# Fitting a minibinder to a rhodanese-related sulfurtransferase

The binder covers a patch of helices and adjoining loops on a rhodanese-related sulfurtransferase from Candidatus Nanohaloarchaeota, where nonpolar side chains lie among charged and polar groups. Every structure and outcome described here is computed, and none comes from a measurement.

Target sequence: MDTITTEELQQLKDSGKPFRLVDVLSIDHFQEEHIQGAVNLPLSDIASEAMDRFDMNDEIIVYCKDKECSASPKAAAKLESIGFQNVKDYEEGLKGWKNAGKPTES

Starting minibinder, 93 residues: QHMKFSKEKFKGAAKKDLDKAQKKYDKAKSPDKKMKAPMKLFVKQEKNGTKIMLAIAKFLLANMERLAKNNPKDKKNYEYYANLYRRHVKELQ

Modelled complex:
Amino acid sequence: MDTITTEELQQLKDSGKPFRLVDVLSIDHFQEEHIQGAVNLPLSDIASEAMDRFDMNDEIIVYCKDKECSASPKAAAKLESIGFQNVKDYEEGLKGWKNAGKPTES
Amino acid sequence: QHMKFSKEKFKGAAKKDLDKAQKKYDKAKSPDKKMKAPMKLFVKQEKNGTKIMLAIAKFLLANMERLAKNNPKDKKNYEYYANLYRRHVKELQ
């Protein structure tokens, strides 16, 4: 399972390279607050929706609430089992992003 | 490069799903598009039992192995999916 740090995620956002930042919690959690530029795809919907929303070669970074949240490593594993080739887990999640003083949106 | 699901052992909704995936596979013009419907059907069958998942995984594996052999420029991509479905076949047996 590949992971990405807060600094690496910031560098990726700064680079202008295309990637998919995916909040894997419920729509309610996403609407309350999410990392700037994220889209929502709940873990429970990955099997039915991921292949329609993303290309198999897209750079995909999944995250959830914090390091103790298991939804993002499960989402990463599910995406990999479907065949997505470039998946990383941002383990520090929304909490780690906010603790680093980084922007969120609603 | 026309491959067929082995469908004779399936009935009802399972056979209809395989027929639909076969039809989409036959109509699509690029290898990536041809494999999309079988891959989506494989994921969809997770709760419907390992027998149909195994049949689809074997179909996908054979296709990816043949594509890797016949398309040297894209061999890495097709080998990636051959390895993926080889693992799924092993898990489902």

The binder's helix 2 lies against the target's Ala47, Met51, Asp52 and Ile82, and the following loop reaches target Lys78. Its helix 4 runs along the target's Ser81, Gly83 and Gln85. Each mutant is made from, and compared with, the best design so far, called the template. Mutations are always in the binder.

## Helix 2, the loop and helix 4

The first mutant combines Met39Arg and Glu46Arg. In the template, Met39 on helix 2 rests against target Met51, and Glu46 in the loop forms a salt bridge with target Lys78. This variant is predicted to bind the target worse. It has no reliable bound position, so its contacts are unknown. Plausibly, one arginine brings charge to a nonpolar contact while the other repels the lysine, but their effects cannot be separated.

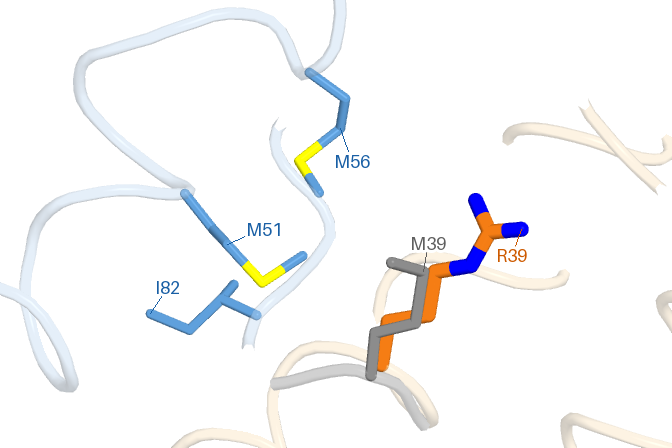
Met39Arg laid onto the template's pose, with the old side chain gray, the new one orange, and target Met51, Met56 and Ile82 blue. The close-ups each come from a single predicted structure, whose polar contacts are dashed; the text goes by what most predictions agree on, which may be fewer bonds.

Tyr81Phe and His88Ile both alter helix 4. Tyr81 lies against target Gly83 and Gln85, hydrogen bonding to the glycine's backbone and to the glutamine. His88 touches target Ser81 and hydrogen bonds to its backbone. With these mutations, predicted binding goes down, and the binder's placement becomes uncertain. Neither new side chain can form those hydrogen bonds, which may explain the loss.

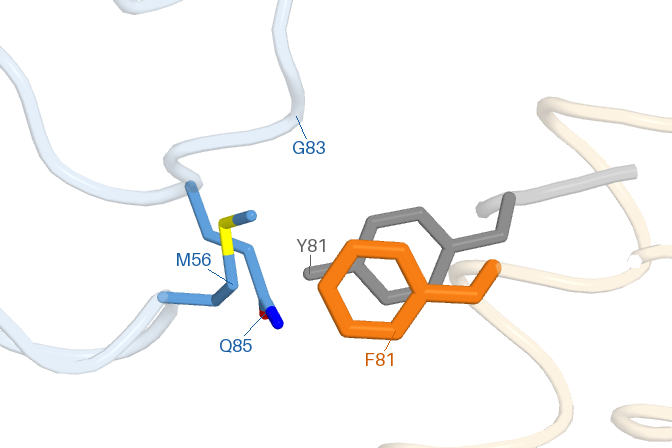
Tyr81Phe beside target Met56, Gly83 and Gln85.

Met39Tyr and Tyr81Met replace the helix 2 contact with target Met51 and the helix 4 contact with target Gly83 and Gln85. Swap them in and the design ends up a weaker predicted binder. No dependable complex emerges. A rigid ring may fit poorly where a flexible methionine sits, and methionine cannot supply tyrosine's hydrogen bonds, so either mutation could be responsible.

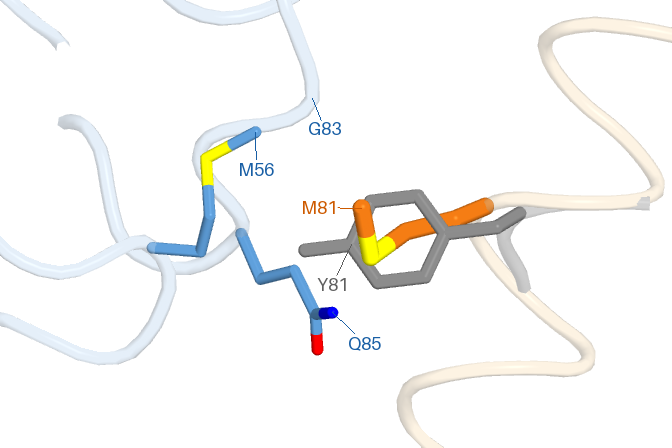
Tyr81Met with target Met56, Gly83 and Gln85.

Met39Glu changes only the methionine that leans on target Met51. With it, the binder ranks below the template in predicted binding and cannot be placed with confidence. Here the loss belongs to position 39 alone. Glutamate is not far from methionine in size, so the likely problem is the cost of stripping water from a charge to set it against a nonpolar neighbor.

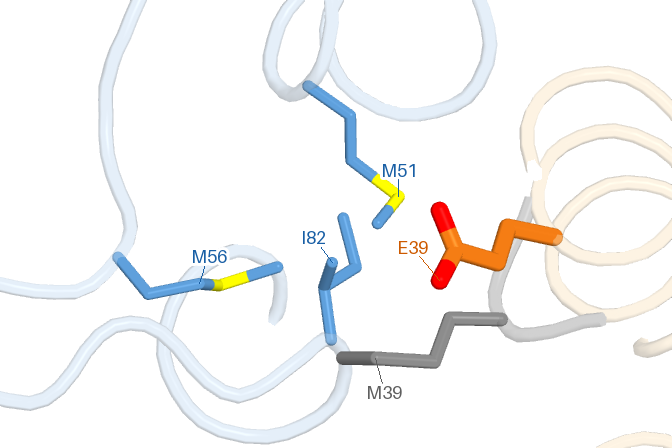
Met39Glu near target Met51, Met56 and Ile82.

Tyr81Leu, also a single mutation, replaces the tyrosine that bonds to target Gly83 and Gln85. The computed binding outcome, relative to the template, is a loss. The bound arrangement is unresolved, but leucine has neither a ring nor a hydroxyl, which suggests that nonpolar bulk alone is not enough here.

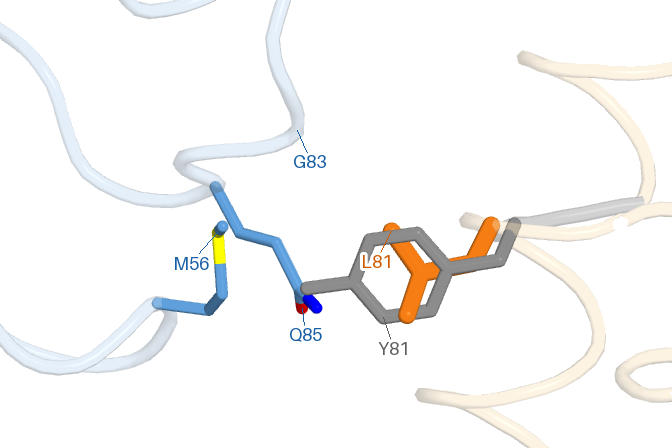
Tyr81Leu alongside target Met56, Gly83 and Gln85.

Met39Ala and Glu46Tyr return to the partners of target Met51 and Lys78. For this pair, modelled binding worsens, and the starting design remains the template. There is no trustworthy pose to inspect. Alanine may be too short to reach the target's methionine, and tyrosine lacks the charge for a salt bridge.

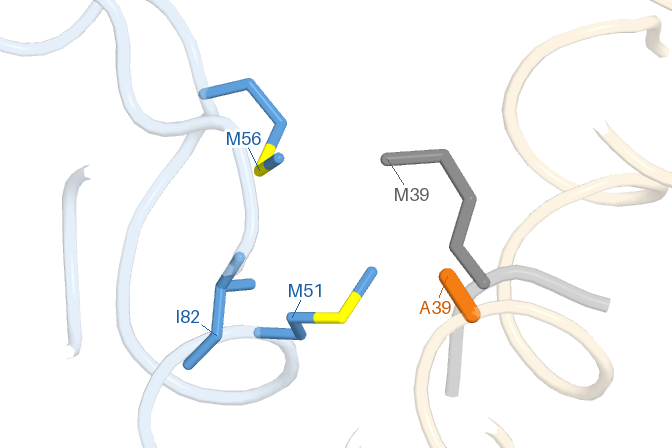
Met39Ala with target Met51, Met56 and Ile82.

## The Gln85 loop and the interface's surroundings

Lys51Glu reverses a charge on helix 3, where the binder's Lys51 has no lasting contact with the target. The variant is predicted to bind better and becomes the template. Glu51 makes no lasting contact either, so the interface does not explain the gain. More favorable electrostatics within this lysine-rich binder is one possibility.

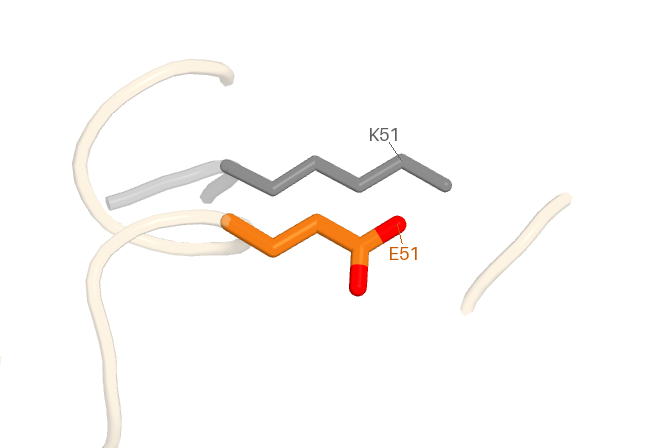
Lys51Glu, with no target residue close enough to draw.

Asn77Tyr and Tyr81Ser come together on helix 4. Asn77 hydrogen bonds to target Gln85, while Tyr81 keeps its earlier contacts and, in this template, also touches target Met56. Predicted binding goes down sharply, leaving no well-defined complex. Serine has a hydroxyl but probably cannot reach as far as tyrosine's, and a ring at position 77 may disturb the bond to the glutamine. The share of each is unknown.

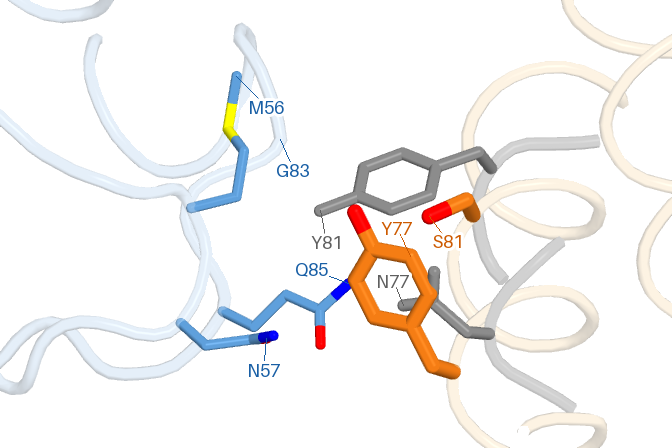
Tyr81Ser and Asn77Tyr with target Met56, Asn57, Gly83 and Gln85.

Lys44Arg on helix 2 and Lys58Arg on helix 3 replace lysines that do not consistently touch the target. Swap them in and the design is expected to bind much like the template, which stays as it is. The arginines keep the positive charge and find no steady partner on the target, consistent with so little change.

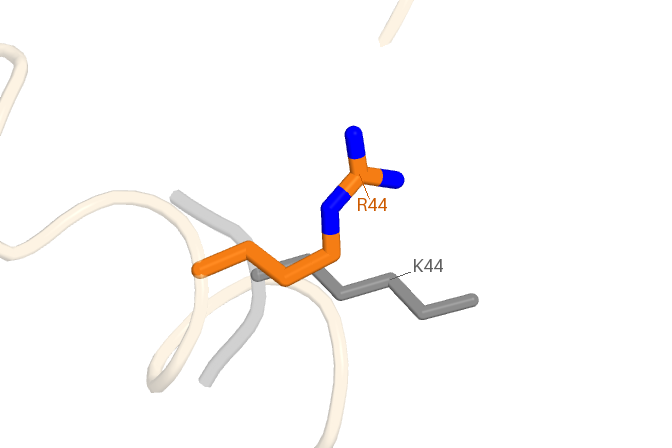
Lys44Arg, with no target residue near enough to show.

Ala62Lys is paired with Tyr80Phe. Ala62 on helix 3 has no regular target contact, whereas Tyr80 on helix 4 rests on target Gln85. The mutant ranks alongside the template in predicted binding and is not adopted. Phe80 still meets Gln85 and also touches target Gly83, while Lys62 gains no stable contact. The hydroxyl seems dispensable at position 80, where the ring does the packing.

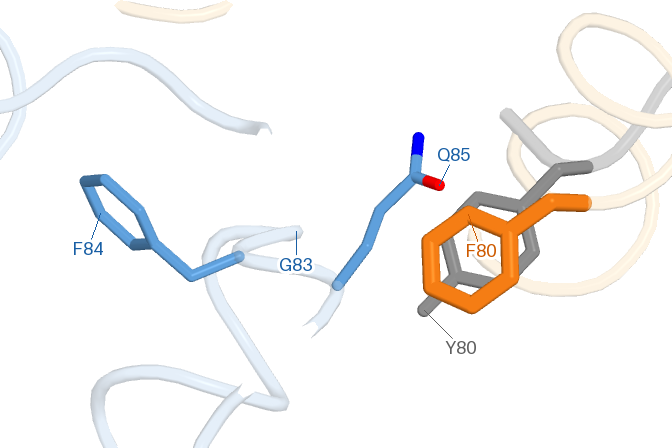
Tyr80Phe beside target Gly83, Phe84 and Gln85.

Pro38Val on helix 2 and Met53Lys on helix 3 change residues with no persistent hold on the target. The computed binding outcome is a large gain, and both join Lys51Glu in the template. Neither new residue engages the target steadily, so contacts offer no explanation. Proline lacks the backbone NH used in helical hydrogen bonding, and replacing it may steady the helix that carries Met39. Lysine may also suit position 53 better, however, and neither mutation is tested alone.

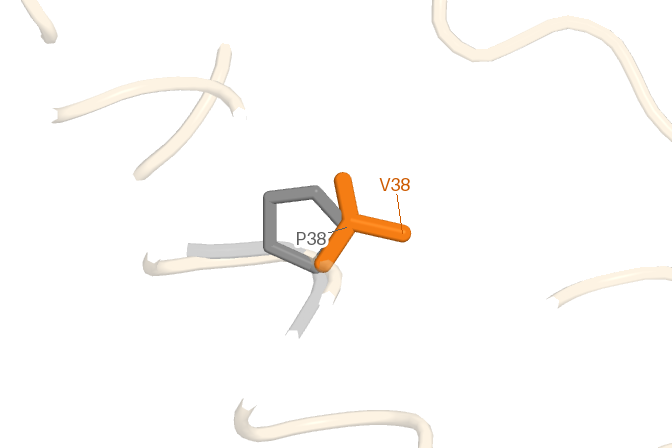
Pro38Val, with no target residue within drawing distance.

## Around target Met51, Lys78 and Ser81

Lys36Ile and Glu46Asp alter a helix 2 lysine that lies against target Met51 in this template and the glutamate paired with target Lys78. Modelled binding worsens, so neither is kept. Yet Ile36 still touches Met51, Asp46 still forms the salt bridge, and binder His88 gains packing against target Ser81 relative to the template. The contacts do not account for the loss. The shorter aspartate may strain the bridge, or branched isoleucine may fit less well than flexible lysine.

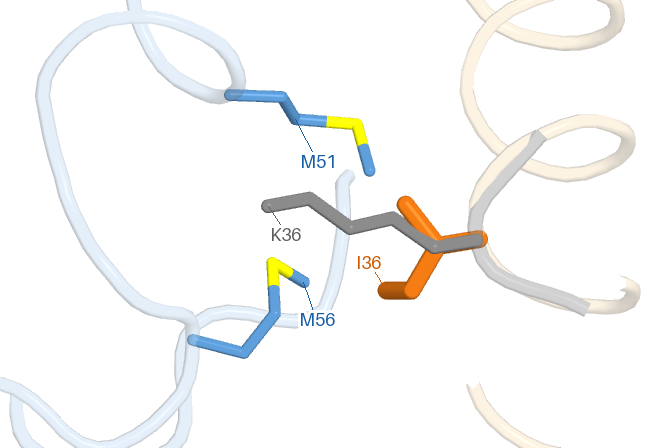
Lys36Ile near target Met51 and Met56.

Lys58Arg and Tyr80Phe now appear together. Lys58 has no steady target partner, and Tyr80 leans on target Gln85. This variant is predicted to bind better, and both mutations enter the template. Phe80 again extends its packing to target Gly83, while Arg58 makes no regular contact. That packing may help, but each mutation has already appeared in a pair that made little difference. The benefit may therefore depend on their combination or on the changed template.

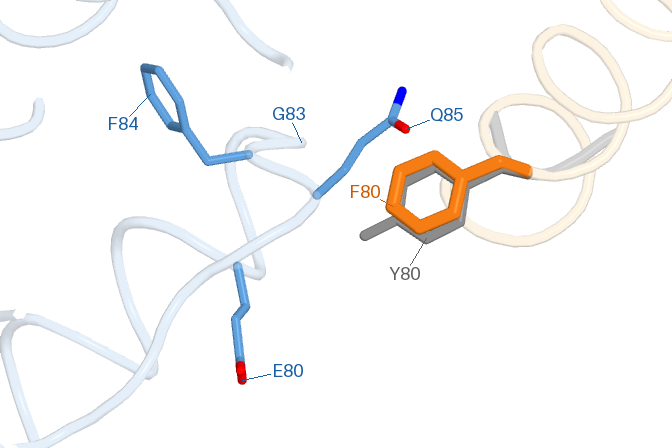
Tyr80Phe with target Glu80, Gly83, Phe84 and Gln85.

Val43Ile and Leu84Tyr enlarge a side chain on each contacting helix. Val43 sits against target Ala47 and Ile82, and Leu84 against target Ser81. Predicted binding falls steeply, and the binder has no convincing position on the target. One or both sites may lack room for the extra bulk.

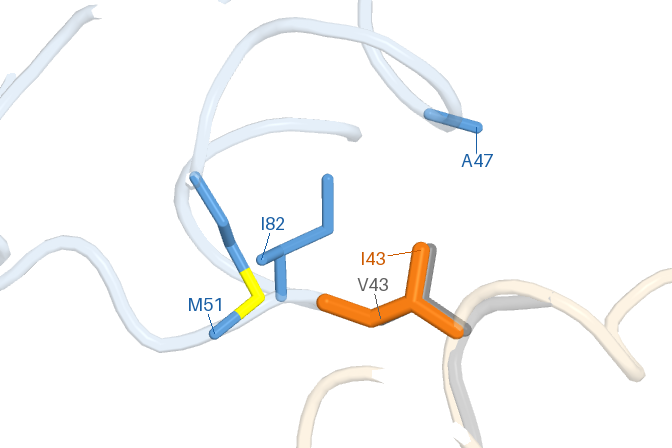
Val43Ile laid onto the template's pose, with target Ala47, Met51 and Ile82.

Leu84Glu changes only the helix 4 leucine that covers target Ser81. Swap it in and the design ends up a far weaker predicted binder, with no reliable complex. The leucine probably occupies a sheltered spot where a carboxylate would lose water without adequate compensation. Repulsion from nearby target Glu80 could add to the cost.

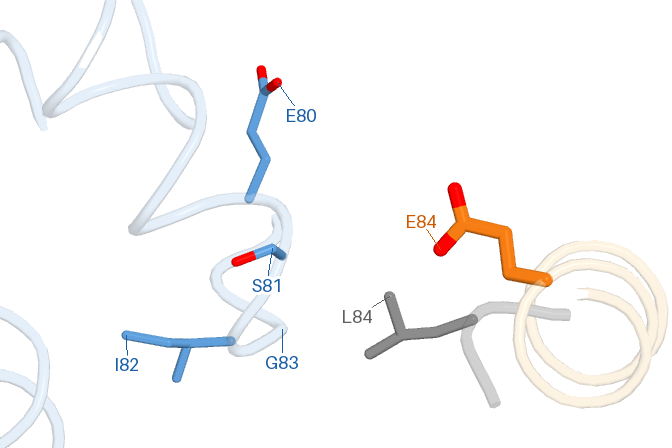
Leu84Glu laid onto the template's pose, with target Glu80, Ser81, Ile82 and Gly83.

Glu46Met puts an uncharged side chain in place of the loop glutamate that pairs with target Lys78. The mutant ranks below the template in computed binding. Met46 only grazes the target's Lys78, Ser81 and Ile82, and the salt bridge is gone. This single mutation suggests that the charge matters, a reading compatible with the earlier arginine and tyrosine mutants, while the aspartate mutant hints that reach matters too.

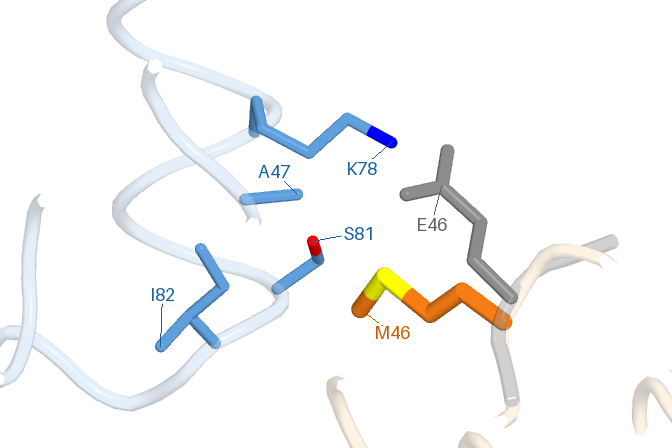
Glu46Met with target Ala47, Lys78, Ser81 and Ile82.

## The interface as a whole

The best design carries Pro38Val, Lys51Glu, Met53Lys, Lys58Arg and Tyr80Phe, and is predicted to bind far better than the starting design.

Final sequence: QHMKFSKEKFKGAAKKDLDKAQKKYDKAKSPDKKMKAVMKLFVKQEKNGTEIKLAIARFLLANMERLAKNNPKDKKNYEFYANLYRRHVKELQ

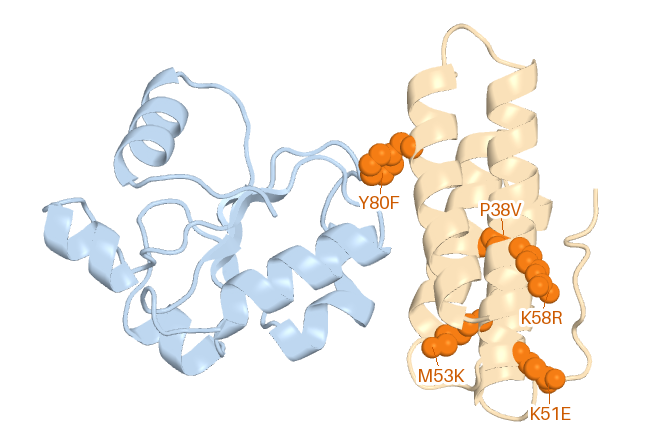
The final complex, with the target pale blue, the binder pale orange, and side chains that differ from the start as orange spheres.

Of these mutations, only Tyr80Phe touches the target steadily. The predictions thus favor preserving the original contacts while adjusting the helices that support them, with glutamate at binder position 51 and the pairing of Val38 with Lys53.

On helix 2, they favor a flexible nonpolar Met39 against target Met51 and a compact Val43 against target Ala47 and Ile82. Binder Lys36 and Lys40 also flank that target methionine, and Lys40, which is never mutated, forms a salt bridge with target Asp52. In the loop, Glu46 offers the preferred charge and length for target Lys78.

On helix 4, they favor Tyr81, whose ring and hydroxyl suit target Gly83 and Gln85, supported by an aromatic Phe80 and a hydrogen-bonding Asn77. Nonpolar Leu84 covers target Ser81, and His88 bonds to that serine's backbone.

Single mutations give the firmest advice: the predictions disfavor a negative charge at binder position 39 or 84, a nonpolar replacement for Glu46, and an aliphatic one for Tyr81. Paired mutations suggest, less certainly, avoiding extra bulk at positions 43 and 84 and keeping the hydrogen bonds at 77 and 88.